Researcher: The target is the ARID domain of lysine-specific demethylase 5 from Drosophila melanogaster. The site spans its N-terminal helix and the loop that follows, and the binder is an 88-residue minibinder.

Target sequence: TRVKLNFLDQIAKFWELQGSSLKIPMVERKALDLYTLHRIVQEEGGMEQTTKDRKWAKVANRMQYPSSKSVGATLKAHYERILHPFEVYTS

Starting binder: SNAAPVELFGLDDHAIARSESDDIVRRFIRIIRDNILDGGPEAYPKADLDDVVDTVDAAIRLLEPRVRGDPELRRLVADLRRKLRRLQ

Structure prediction before any mutation:
Amino acid sequence: TRVKLNFLDQIAKFWELQGSSLKIPMVERKALDLYTLHRIVQEEGGMEQTTKDRKWAKVANRMQYPSSKSVGATLKAHYERILHPFEVYTS
Amino acid sequence: SNAAPVELFGLDDHAIARSESDDIVRRFIRIIRDNILDGGPEAYPKADLDDVVDTVDAAIRLLEPRVRGDPELRRLVADLRRKLRRLQ
Repeated sequence: TRVKLNFLDQIAKFWELQGSSLKIPMVERKALDLYTLHRIVQEEGGMEQTTKDRKWAKVANRMQYPSSKSVGATLKAHYERILHPFEVYTS
Repeated sequence: SNAAPVELFGLDDHAIARSESDDIVRRFIRIIRDNILDGGPEAYPKADLDDVVDTVDAAIRLLEPRVRGDPELRRLVADLRRKLRRLQ
């Protein structure tokens, strides 16, 4: 709980510094768990490796979504838009 | 409704509602205010608005008994409910 709140605060602050604001999207009728998405993709080797290995449906499954191409593509798009800029900033 | 409590961005809403830490509760409220509700209905595709409303309403209902004895936290939750009505 505290770790997830800390992560969300960091992402929200990053986007504020970029002159924008973090908006948590809905995926499969739930607010997207950005912390878990980030952790799972990092475990798969990062965004580029996950794409290269065609693992976005596996990521969806690990997040307890339907393991489908469409949910996987949605997660990839949100990762690219929200988390990847933050990762570049903190690297 | 009879639906199970809705998890908000992977946070255990029940654990947050039961948290003895007012700071954790306040931070949860702030995230809902700033990172879900801010920007009004235009911040989401129209197809998602009912899901946003349902998710936030469920979180508010879990928070209300937790904040009942704390005037500051009650005011913050009341503000969430006012902002939620603007999406409806």

Modeller: The structures, and each verdict on whether an edit helps, harms or preserves binding, are computed rather than measured. Each design is compared with the best so far, the template.

Researcher: Which way does G39->S in the binder shift affinity?

Modeller: Slightly downward, the prediction says, so the template stays. In this loop, serine rests against target K23, which glycine only grazes, but binder F9, L11 and I36 lose hydrophobic contacts with target L8, L5 and I24, respectively. Those losses may outweigh the gain.

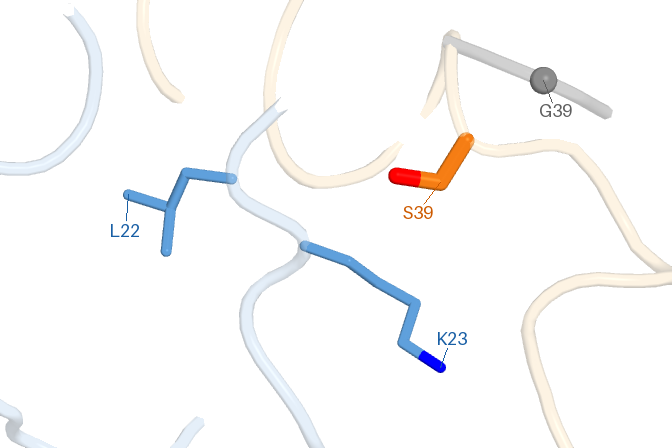
G39->S beside target L22 and K23, with the old residue gray, the new one orange and target residues blue. Throughout, dashed lines are the polar contacts of just the one model drawn; only those that persist from model to model count as bonds in the text.

Researcher: Is Y44->M likely to make the binder stickier?

Modeller: No, it is predicted to be less sticky, so Y44 stays. This loop tyrosine lies against target K23 and hydrogen-bonds to the backbone of target I24. Methionine hardly reaches K23 and lacks the hydroxyl, which plausibly explains the drop despite new salt bridges elsewhere.

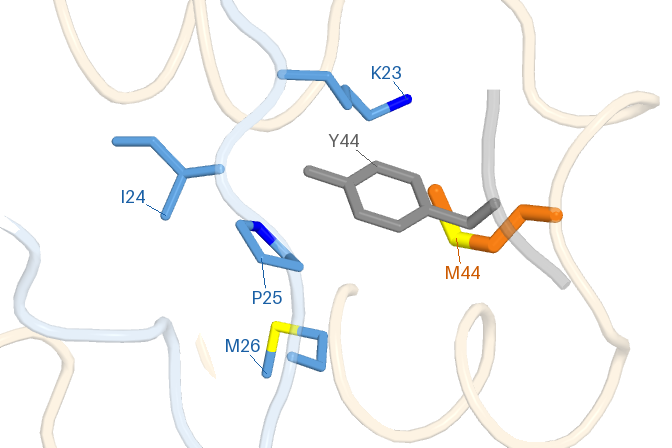
Y44->M with target K23, I24, P25 and M26.

Researcher: How would you classify the effect of I16->H, L37->W and D51->Y together?

Modeller: Predicted binding is greatly decreased, and none is kept. In the template, binder I16 touches target T1, L37 skims target K23, and D51 leans on target R29. The edited binder has no reliable placement, so contacts cannot single out a cause.

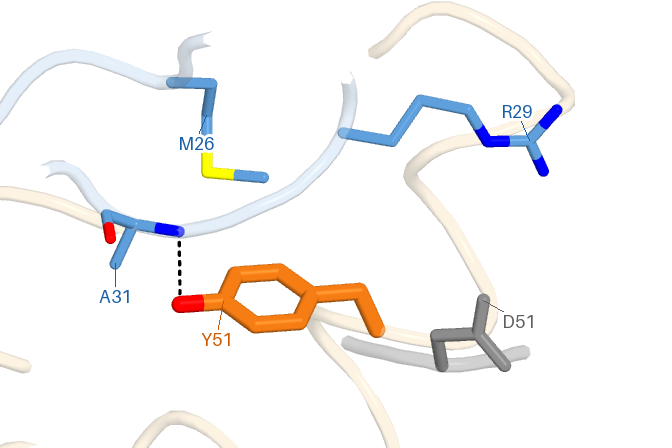
D51->Y near target M26, R29 and A31, with the old binder laid onto the new pose.

Researcher: Would F9->S with T55->Y bind more weakly or more strongly?

Modeller: Probably neither; computed binding is roughly equal, and the template stands. Binder F9, in a loop, contacts target L8, I24 and A31, whereas serine only brushes another patch, around target T36 and R39. In helix 3, tyrosine settles against target M26, K30 and A31, where threonine makes little contact. Loss and gain may cancel.

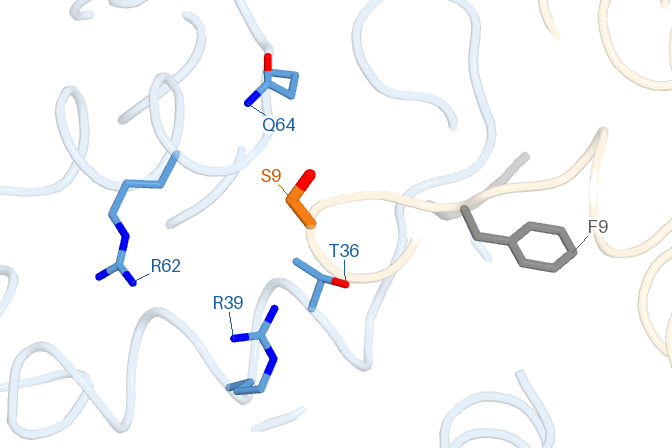
F9->S near target T36, R39, R62 and Q64, with the old binder overlaid on the new pose.

Researcher: How does F9->A alter recognition of the target?

Modeller: Predicted recognition improves, and this becomes the template. Alanine keeps only the contact with target I24, while binder L11 now reaches target L8. A small nonpolar side chain may let this loop sit more comfortably than the ring does.

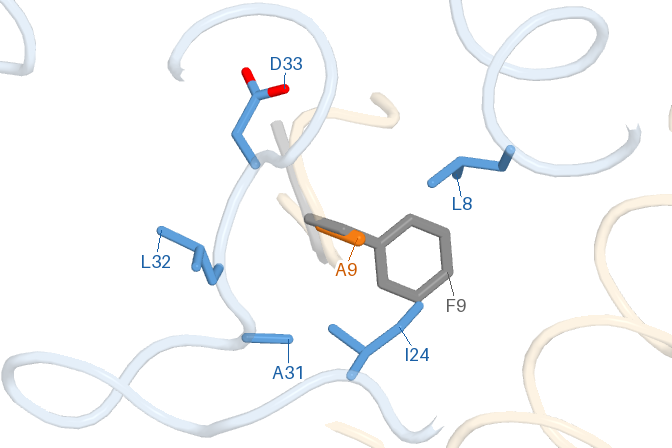
F9->A with target L8, I24, A31, L32 and D33.

Researcher: Where does affinity go with S21->D and N35->T?

Modeller: It is predicted to stay about level, so neither is carried forward. The loop aspartate turns a glancing contact with target R2 into a salt bridge. In helix 2, threonine retains the packing on target L22 and I24 but loses asparagine's hydrogen bond to the L22 backbone, possibly offsetting the bridge.

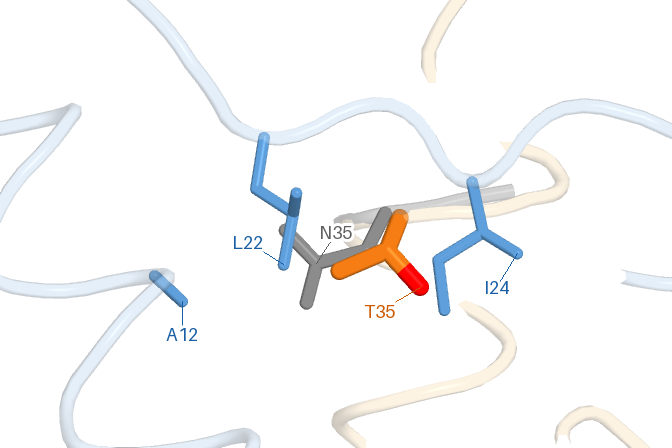
N35->T with target A12, L22 and I24.

Researcher: Do A9->F and N35->S make a stickier binder?

Modeller: No, it is expected to be less sticky, and both are dropped. Serine preserves asparagine's contacts with target L22 and I24. Phenylalanine regains target L8 and A31, while binder L11 loses target L8. That fits the earlier preference for alanine, though serine may contribute too.

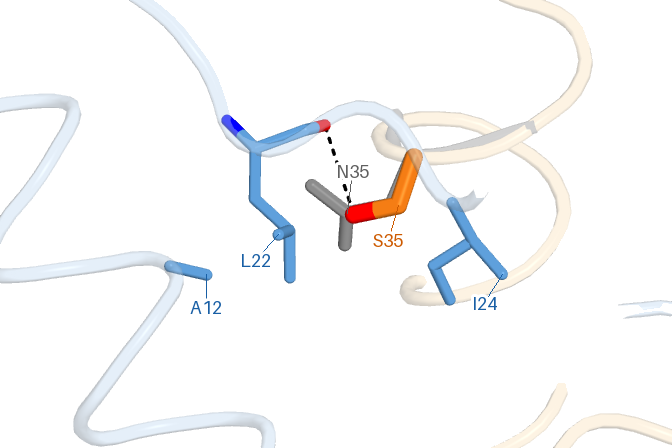
N35->S with target A12, L22 and I24.

Researcher: Is binding increased, decreased or unchanged by G10->P?

Modeller: Sharply decreased in the prediction, so glycine stays. Its backbone hydrogen-bonds to target K4, whereas the proline design cannot be placed with confidence. Proline restricts the backbone and lacks an amide hydrogen, and either could upset this loop.

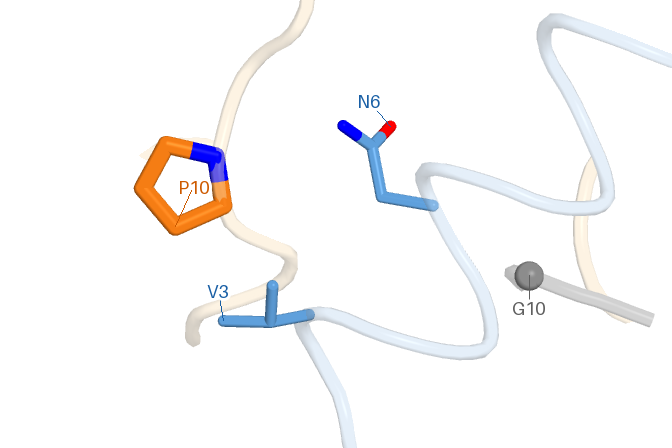
G10->P near target V3 and N6, with the old binder laid onto the new pose.

Researcher: Would a design with L11->F, D34->R and T55->N be weaker or stronger than the template?

Modeller: Slightly stronger, as modelled, and all three carry forward. Phenylalanine covers target K4, L5 and L8, as leucine does. In helix 2, position 34 trades a backbone hydrogen bond to target K23 for a salt bridge with target E16. Asparagine 55 goes beyond threonine's faint contacts, meeting target M26 and hydrogen-bonding to the backbone of target R29 and A31. Any of them could supply the gain.

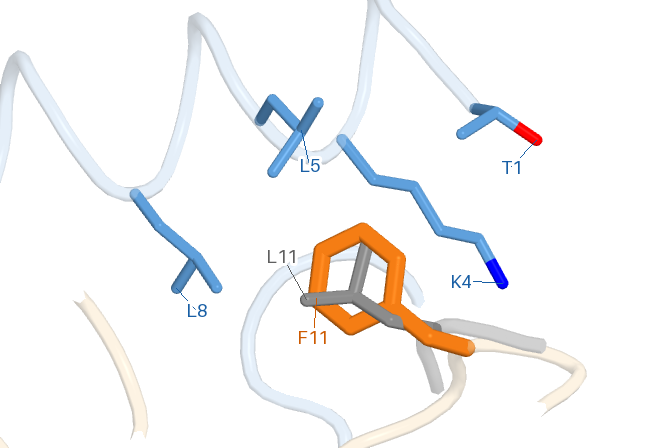
L11->F with target T1, K4, L5 and L8.

Researcher: What do G10->W and F11->Y do to recognition?

Modeller: Predicted recognition worsens, so the template holds. Tryptophan lies against target L8, I24 and A31, but glycine's hydrogen bond to target K4 disappears and binder A9 loses target I24. Tyrosine keeps target K4 and L8 while exchanging L5 for D33. The added bulk may unseat the loop, though the edits cannot be separated.

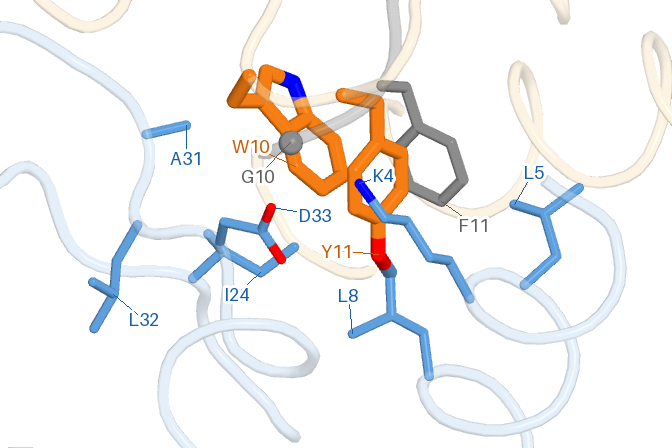
G10->W and F11->Y with target K4, L5, L8, I24, A31 and D33.

Researcher: In which direction do A9->N and V52->L move affinity?

Modeller: Steeply downward by prediction, and neither is kept. Alanine touches target I24 and pairs backbone to backbone with target A31; asparagine instead meets target K30, and binder F11 leaves target K4 and L5. In helix 3, leucine contacts target M26 just as valine does. A displaced loop is a plausible cause, but leucine is not cleared.

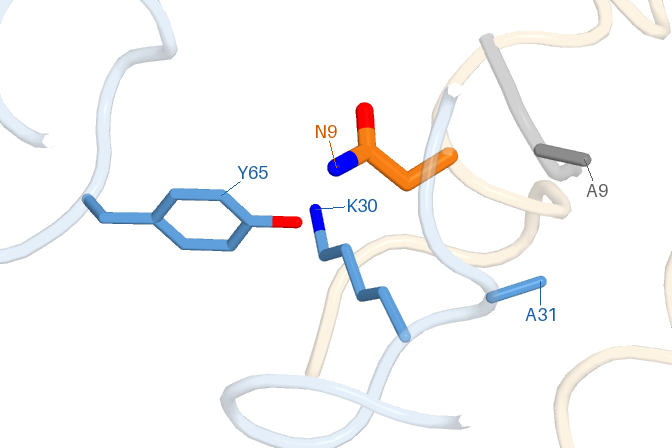
A9->N near target K30, A31 and Y65, with the old binder overlaid on the new pose.

Researcher: Is the binder likely to be stickier with S21->D and I36->V?

Modeller: Yes, slightly stickier in the prediction, making this the template. Aspartate again forms a salt bridge with target R2, which serine scarcely reaches, and valine maintains isoleucine's contact with target I24. The bridge may pay off here because binder N35 is intact, but neither edit appears alone.

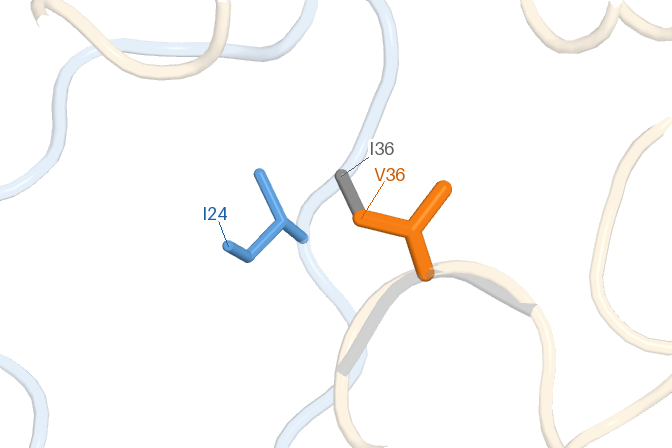
I36->V beside target I24.

Researcher: How do you classify V36->M with D38->K?

Modeller: Computed binding is greatly decreased, so both are discarded. In the template, valine sits against target I24 and loop residue D38 has no lasting target contact. The new design finds no dependable position. Methionine might crowd the interface, or lysine might repel target K23, but both are conjecture.

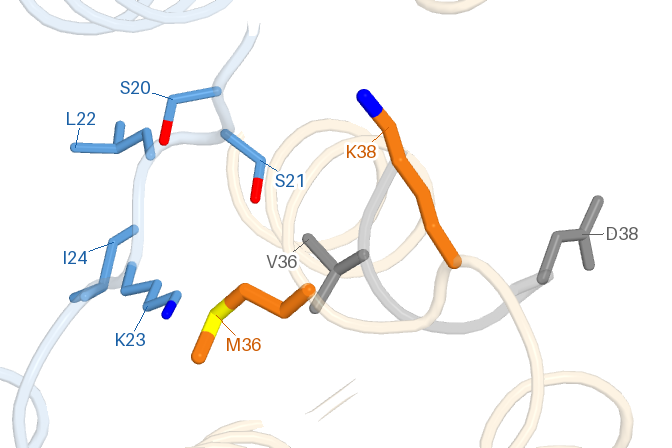
V36->M and D38->K near target S20 through I24, with the old binder laid onto the new pose.

Researcher: Would D13->V with L76->R bind more weakly or more strongly?

Modeller: Slightly more strongly, by prediction, and both join the template. Neither position, in helix 1 and helix 4 respectively, holds a steady contact with the target before or after, so the contacts do not explain this.

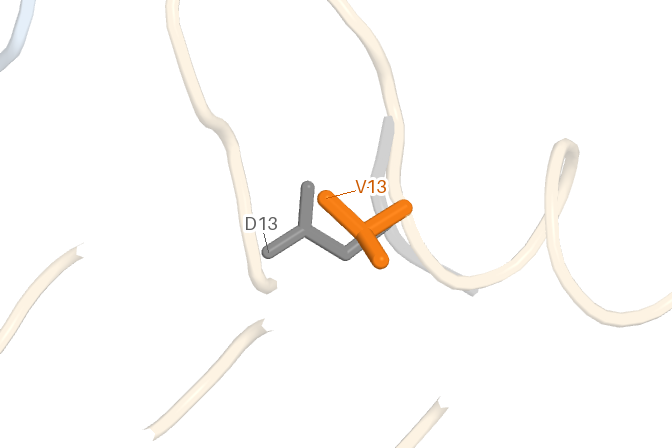
D13->V, with no target residue close enough to draw.

Researcher: How does D48->W alter recognition?

Modeller: Modelled recognition is about the same, so D48 stays. In helix 3, aspartate touches target M26, and tryptophan extends that to target P25 and H78. However, binder A9 loses its packing on target I24, and binder Y44 loses its hydrogen bond there, perhaps cancelling the extra coverage.

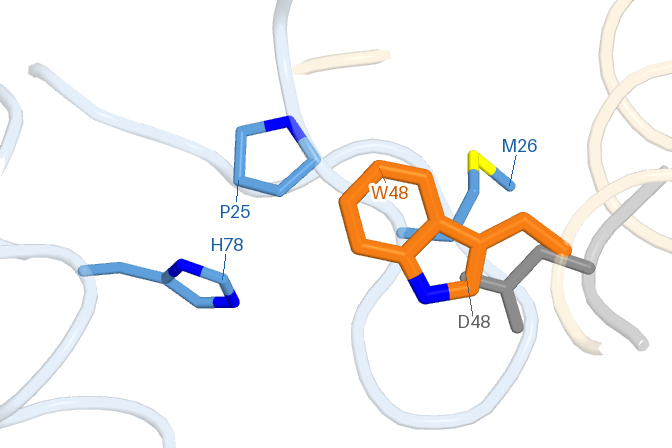
D48->W with target P25, M26 and H78.

Researcher: Which design ranks best overall?

Modeller: The one carrying F9->A, L11->F, D13->V, S21->D, D34->R, I36->V, T55->N and L76->R. It is predicted to bind far better than the start, with a confidently modelled interface.

Its sequence: SNAAPVELAGFDVHAIARSEDDDIVRRFIRIIRRNVLDGGPEAYPKADLDDVVDNVDAAIRLLEPRVRGDPELRRRVADLRRKLRRLQ

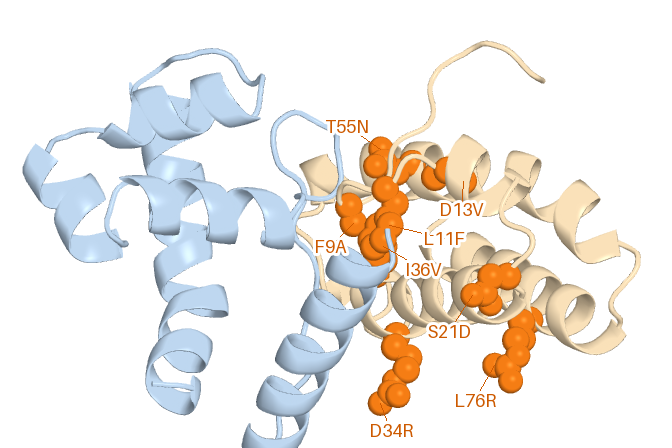
The whole final complex, with the target pale blue, the binder pale orange and side chains that differ from the start as orange spheres.

Researcher: What does this target want from a binder?

Modeller: Along the target's helix, the predictions favor nonpolar packing bordered by complementary charges. Binder F11, I24 and I31 cover target L5 and L8. Binder D21 pairs with target R2, binder R27 and R30 with target D9, and binder R34 with target E16.

Along the target's loop, they favor side chains that hydrogen-bond to its backbone: binder N35 to target L22, Y44 to target I24, and N55 to target R29 and A31. Compact hydrophobic residues, binder V36 and V52, meet target I24 and M26. Several of these choices rest only on contacts or grouped edits.

Single edits give the clearest preferences, for alanine at binder position 9, glycine at 10 and tyrosine at 44. The predictions argue against bulk at 9, proline at 10, and extra surface contact that comes at the cost of existing backbone hydrogen bonds.